The binder covers a largely helical surface of the peptide maturation system acyl carrier-related protein from Clostridioides difficile, where leucines and phenylalanines lie among charged side chains. All structures and binding changes described here come from computation on predicted interfaces, not from measurement.

The target's sequence: MNYTEKELLLENIFFDVTGINFNKNNNLKKELFFSPSLHIQPRELLLVFCEVIENFNIKIPEEKLLNRQFTSFDNVLKIINMV

The starting design, a 66-residue minibinder with three helices: QRRLIAIFRALRENGEKGIKLEIMLNIADAAFEEYEENGMDEEELEDYILEAMVEVLRFLEEIEEE

This is the structural model for those sequences.
């Protein structure tokens, strides 16, 4: 799966779970999930996390989470691209 | 929330692991409610969610070993 396909799938996951349309709001892709700009619910973020693992069929290293890299759309996409 | 229920069903077939994920989600919900009501520090909220994600990874690794 190339970069553009990964980005589109991730946008769909966030839309399905949170209702946020990152495709039309690219400026939000660098915002932290819990910031006032996004205010994503913890339940939603955990569900997004599970959906990312399932849909991309990836194994995210614990180090990525411990280093707080699952924190914005762009950061999640970087993780997806590295594994 | 339907996809989360499907994940819970799969985890429940593995016994105690399904209970653990449900507990983590309840903790995340409680942390978010406290954040909204009492102005919990964003770093504290992130730490709770980080711990929940780590538990999901460890559970998934156990499944892959089977």
């Amino acid at each position: 799966m190339n970069y553009t396909e990964k980005e589109l799938l991730l946008e769909n996951i966030f839309f399905d779970v949170t209702g946020i349309n990152f495709n039309k709001n690219n400026n939000l892709k660098k915002e932290l999930f819990f910031s006032p700009s996004l205010h994503i619910q913890p339940r939603e973020l955990l569900l997004v996390f599970c959906e990312v693992i399932e849909n991309f069929n990836i194994k995210i290293p614990e180090e990525k989470l411990l280093n707080r890299q699952f924190t914005s759309f762009d950061n999640v996409l970087k993780i997806i691209n590295m594994v | 929330q339907r996809r989360l229920i499907a994940i819970f069903r799969a985890l429940r077939e593995n016994g105690e692991k399904g209970i653990k994920l449900e507990i983590m989600l309840n903790i995340a919900d409680a942390a978010f409610e406290e954040y909204e009501e009492n102005g919990m520090d964003e770093e504290e909220l992130e730490d709770y969610i980080l711990e929940a994600m780590v538990e999901v990874l460890r559970f998934l690794e156990e499944i892959e070993e089977e």

Which way does A28L/L57I shift predicted affinity? The binder's Ala28, in helix 2, only grazes target Pro42, while its Leu57, in helix 3, rests against target Phe49, Glu62 and Leu65.

Sharply upward in the model, and this candidate becomes the best design so far. Leu28 packs against target Pro42 and Leu46, while Ile57 keeps target Phe49 and Glu62. The larger side chain at 28 probably fills a hydrophobic gap, though neither edit is tested alone.

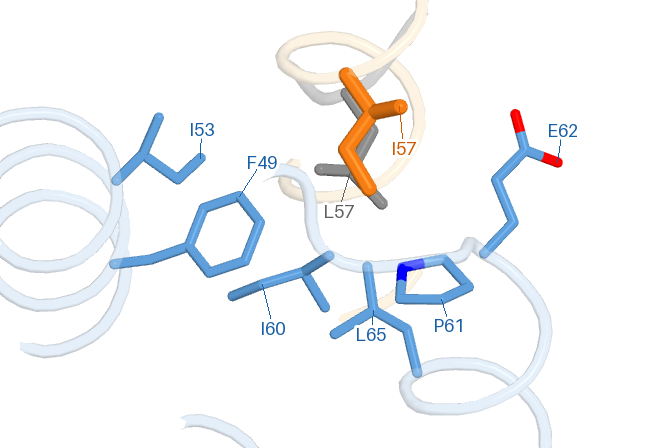
L57I beside target Phe49, Ile53, Ile60, Pro61, Glu62 and Leu65, with the old side chain gray, the new one orange and target residues blue. Dashes in these pictures mark polar contacts in a single prediction; only those that persist from model to model count as bonds in the text.

What happens to binding if we go with R2P/I7V? In the binder's first helix, Arg2 has no lasting contact with the target, and Ile7 lies against target Cys50.

It is predicted to improve, and both edits carry forward. Neither Pro2 nor Val7 steadily touches the target, so contacts do not explain the gain. Proline often suits the start of a helix, which may play a part.

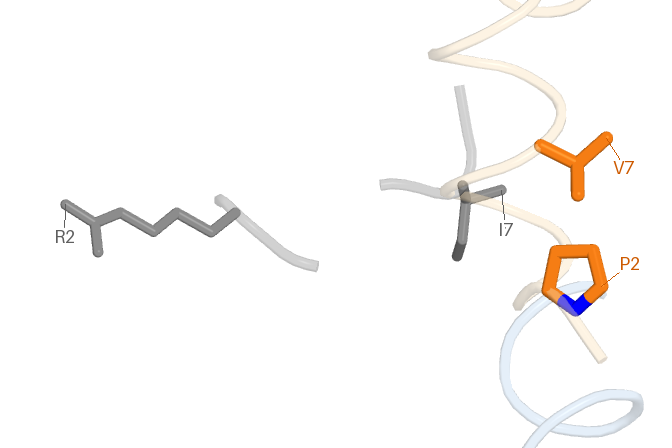
I7V and R2P, with the old binder laid onto the new pose and no target residue near enough to draw.

Does Y35M/R58Y cost or gain us anything? The binder's Tyr35, in helix 2, brushes target Phe34, and its Arg58, in helix 3, forms a salt bridge with target Glu62.

It costs a great deal of predicted binding and is dropped. Met35 makes no steady contact, Tyr58 offers target Glu62 a hydrogen bond, and binder Ile57 loses touch with that glutamate. Trading a charge pair for a neutral partner plausibly contributes.

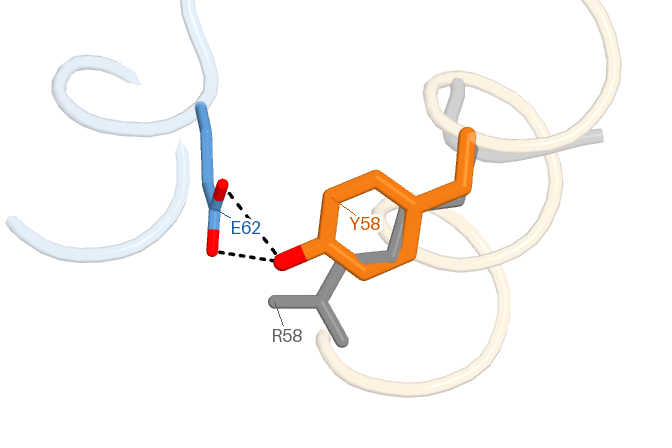
R58Y beside target Glu62.

Can you tell me whether R3K/L28I affects binding? The binder's Arg3, in helix 1, just reaches target Glu54, and its Leu28 spans target Pro42 and Leu46.

It seems to: modelled binding weakens greatly, so neither edit stays. Lys3 gains a salt bridge with target Glu51, but Ile28 keeps only target Pro42, and binder Ile49 moves from target Leu45 and Leu46 to Pro42. Isoleucine branches nearer the backbone than leucine and may fit this spot less well.

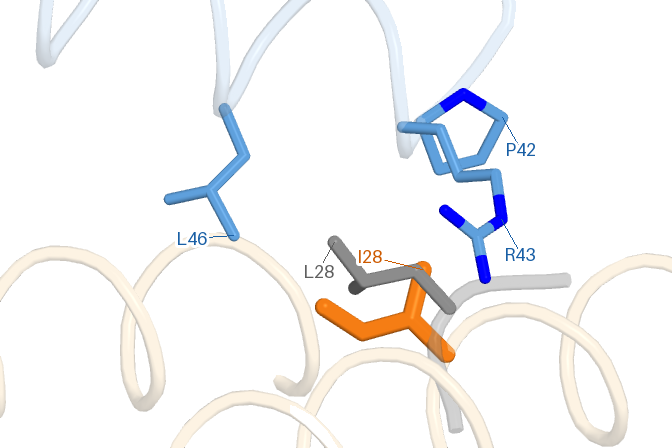
L28I beside target Pro42, Arg43 and Leu46.

What's D29S/F32V likely to do to binding? In helix 2, the binder's Asp29 forms a salt bridge with target Arg43, and its Phe32 lies over target Gln41 and Pro42.

A steep decline is predicted, and the candidate is set aside. Ser29 has no steady partner, and Val32 only skims target Arg43. A charge pair and a broad ring contact vanish together, and either loss could be responsible.

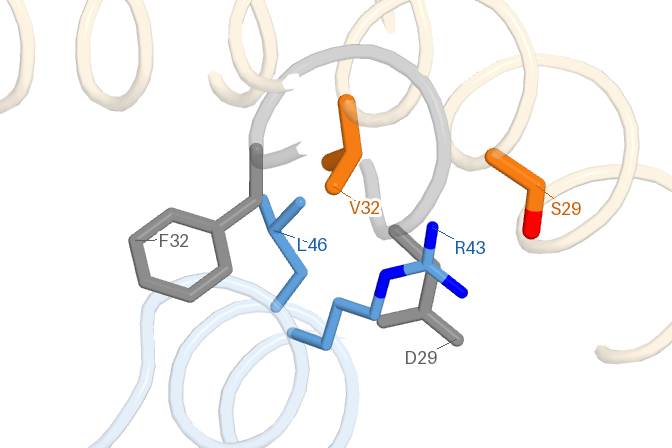
F32V and D29S near target Arg43 and Leu46, with the old binder laid onto the new pose.

Could you assess whether L28F/D29Q makes a better or a worse binder? The binder's Leu28 sits on target Pro42 and Leu46, and its neighbor Asp29 pairs with target Arg43.

A much worse one, by prediction, so the best design so far stands. The model cannot place this candidate reliably, leaving its contacts unknown. A rigid ring may crowd the space leucine fills, and glutamine lacks the charge that complements arginine.

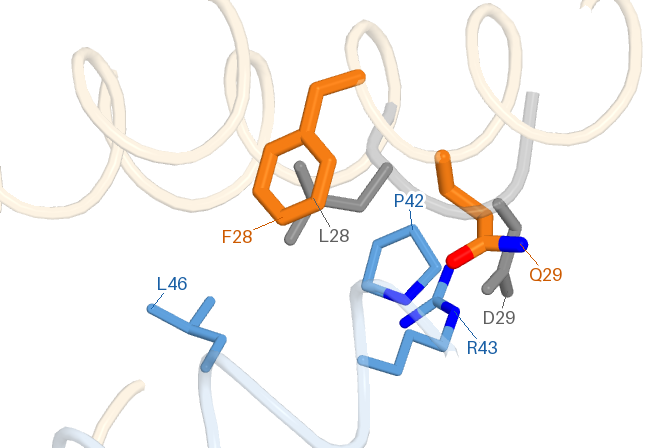
L28F and D29Q with target Pro42, Arg43 and Leu46.

In which direction does L4Y/I5T/E42D move affinity? In helix 1, the binder's Leu4 and Ile5 touch target Cys50, and Leu4 also meets target Glu54 through packing and a backbone hydrogen bond. Binder Glu42, in helix 3, leans on target Phe34.

In neither: predicted affinity is about the same, and the edits are not kept. Thr5 packs against target Cys50 and Glu51, while Tyr4 and Asp42 merely graze target Glu51 and Phe34, respectively. The surrendered contacts appear to matter little.

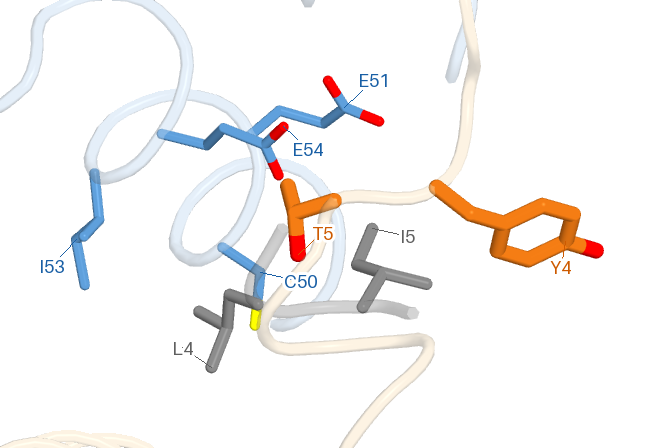
I5T and L4Y beside target Cys50, Glu51, Ile53 and Glu54.

What happens with L4G/V56I? The binder's Leu4 contacts target Cys50 and Glu54, and its Val56, in helix 3, sits against target Phe49 and Cys50.

Computed binding gets far weaker, and the candidate is discarded. Gly4 makes a backbone hydrogen bond to target Glu51, and Ile56 keeps valine's partners. Since tyrosine at 4 also gives up leucine's contacts, likelier causes are glycine loosening the helix or isoleucine crowding position 56.

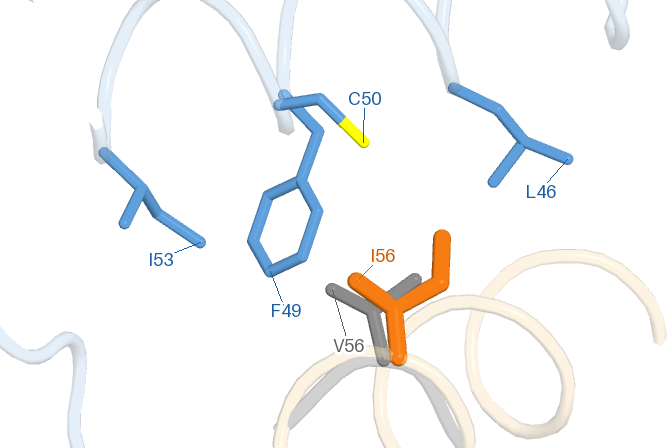
V56I among target Leu46, Phe49, Cys50 and Ile53.

Is there a cost or a gain in L45A/R58K? In helix 3, the binder's Leu45 covers target Phe34 and Pro42, and its Arg58 pairs with target Glu62.

A cost: predicted binding falls, and both edits are left behind. Ala45 loses steady contact, and Lys58 touches target Glu62 without a salt bridge. The binder shifts, forming salt bridges elsewhere while its Leu28 and Ile49 leave target Leu46. The new charge pairs apparently cannot make up for these losses.

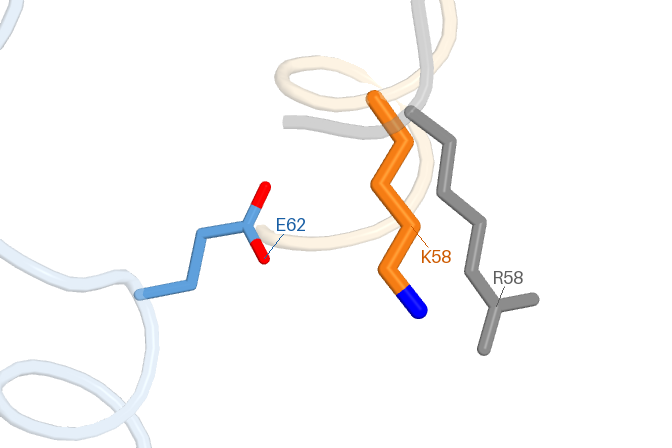
R58K beside target Glu62, with the old binder laid onto the new pose.

Does L28Y/I49M affect how the binder holds the target? The binder's Leu28 meets target Pro42 and Leu46, and its Ile49, in helix 3, nestles against target Phe34, Leu45 and Leu46.

It appears to: expected binding is far weaker, and the best design so far is unchanged. No dependable pose emerges, so contacts cannot explain why. As with phenylalanine, a ring at 28 may be too bulky, though Met49 could share the blame.

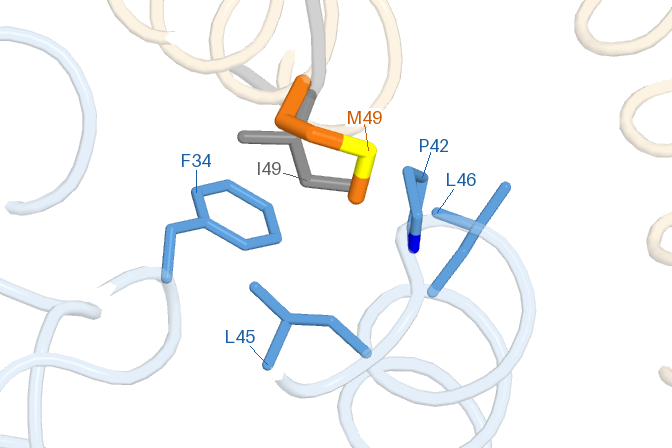
I49M with target Phe34, Pro42, Leu45 and Leu46.

What is I5Q/N26E likely to do? The binder's Ile5 touches target Cys50, while its Asn26, in helix 2, has no steady target partner.

It is predicted to diminish binding and is not adopted. Neither new residue holds a target contact. Threonine at 5 keeps target Cys50 in a comparable candidate, so losing that contact may matter, as may the added negative charge at 26.

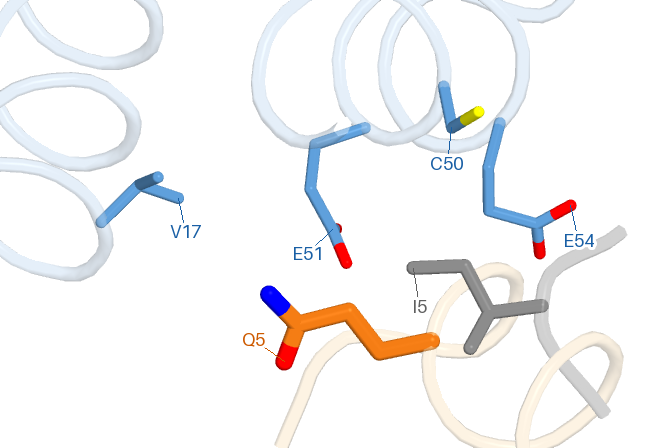
I5Q near target Val17, Cys50, Glu51 and Glu54.

Would you judge E62K/E65A/E66Q a better or a worse binder? These three binder glutamates sit at the end of helix 3 and just beyond it, none in steady contact with the target.

A better one in the prediction, and it becomes the best design so far. The new residues also stay clear of the target, though binder Met24 now reaches target Leu46. Direct contacts do not explain the gain, but a less acidic tail might ease repulsion within the binder or from the target's acidic residues.

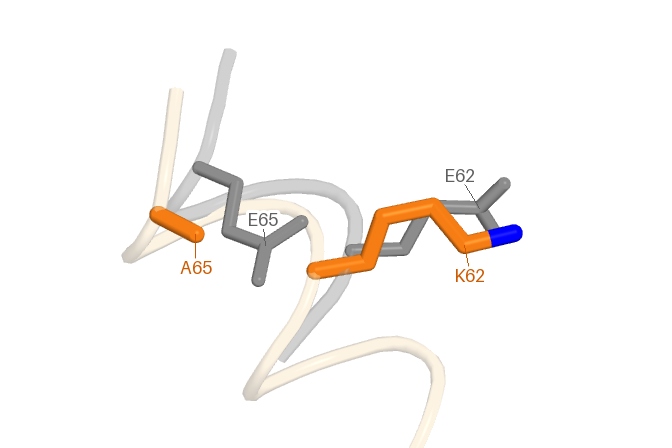
E62K and E65A, with no target residue near enough to draw.

Which way would you expect E46G/E64D to move affinity? In helix 3, the binder's Glu46 lies against target Phe34 and forms a salt bridge with target Arg68, while its Glu64 pairs with target Lys59.

Downward: predicted affinity drops, and the edits are not retained. Gly46 scarcely reaches target Arg68, Asp64 loses its partner, and the pose shifts, taking binder Leu21 and Met24 off target Leu46. Glutamate's length probably helps both positions reach their basic partners.

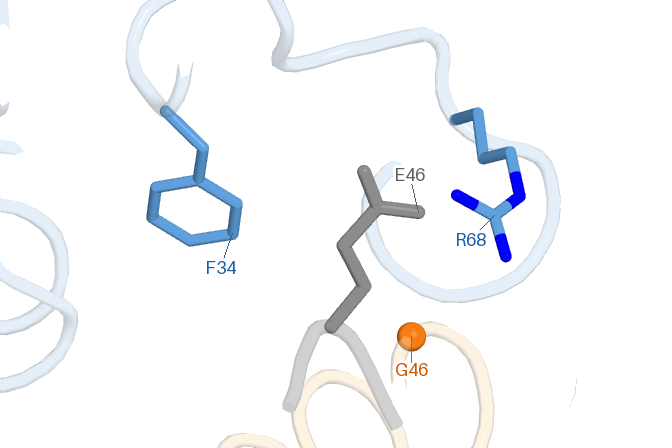
E46G beside target Phe34 and Arg68.

What becomes of binding with F32N/L45V? The binder's Phe32 covers target Gln41 and Pro42, and its Leu45 touches the same proline.

It gets much weaker in the model, so the candidate is passed over. Asn32 hydrogen-bonds to target Gln41 and both new residues still touch target Pro42, but binder Met24 leaves target Leu46. The smaller side chains probably bury less surface around the proline.

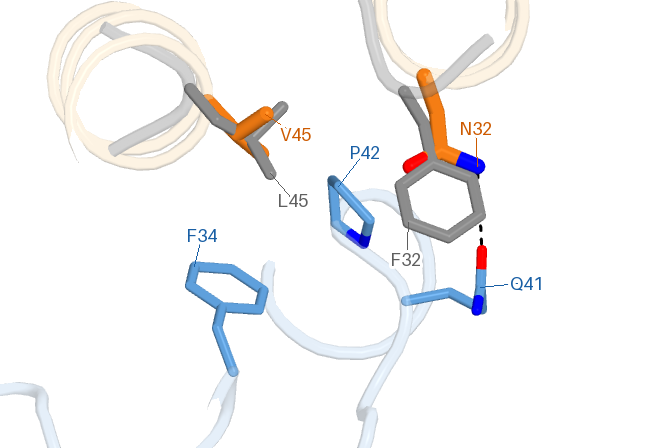
F32N and L45V beside target Phe34, Gln41 and Pro42.

Do we lose or gain anything with F32N/E37S/L45V? The binder's Phe32 and Leu45 again start on target Pro42, with Phe32 also on target Gln41, while its Glu37, in helix 2, has no steady target contact.

We lose heavily in predicted binding, and none of the edits is kept. Asn32 and Val45 touch only target Pro42, Ser37 finds no partner, and binder Met24 again leaves target Leu46. Removing a charge outside the interface does not seem to offset the smaller side chains.

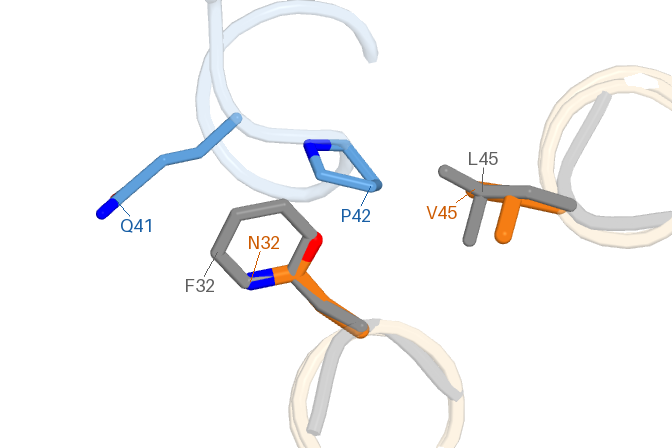
F32N and L45V beside target Gln41 and Pro42.

Can you say whether L28Q/F32V changes binding? The binder's Leu28 and Phe32 share target Pro42, and also touch target Leu46 and Gln41, respectively.

It seems to: predicted binding weakens severely, and the best design so far stays. The pose is too uncertain to read contacts from. A polar residue at 28 and a small one at 32 plausibly strip hydrophobic cover from the target's proline.

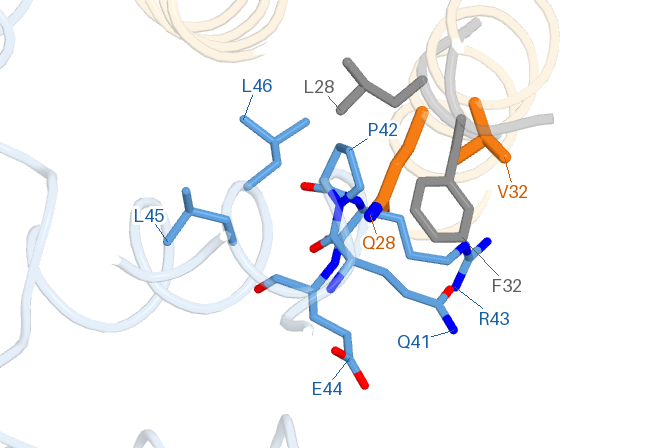
L28Q and F32V, laid onto the earlier design's pose, with target Gln41, Pro42, Arg43, Glu44, Leu45 and Leu46.

Which design is best overall? It carries R2P/I7V/A28L/L57I/E62K/E65A/E66Q, has a confidently modelled interface, and is predicted to bind far better than the start.

Its sequence: QPRLIAVFRALRENGEKGIKLEIMLNILDAAFEEYEENGMDEEELEDYILEAMVEVIRFLEKIEAQ

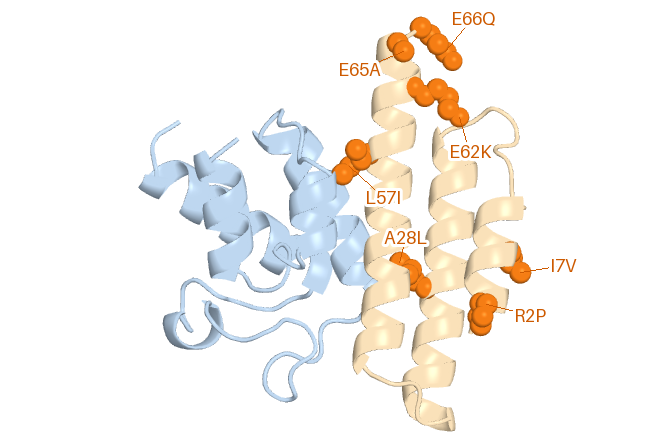
The whole final complex, with the target pale blue, the binder pale orange and side chains that differ from the start as orange spheres.

What does this target want from a binder? The predictions favor close hydrophobic cover of target Pro42 and Leu46, supplied by binder Leu28, Phe32, Leu45 and Ile49. Binder Met53, Val56 and Ile57 extend that cover over target Phe49. Around this core they favor complementary charges: binder Asp29 for target Arg43, binder Glu46 and Asp47 for target Arg68, binder Arg58 for target Glu62, and binder Glu64 for target Lys59. A less acidic binder tail is also favored, and helix 1 accepts some variation.

Because the edits come in groups, lessons about single positions remain inferences. With that caution, the predictions argue against aromatic, polar or beta-branched replacements for the binder's Leu28, smaller side chains at 32 and 45, glycine within its helices, and edits that break the surrounding salt bridges.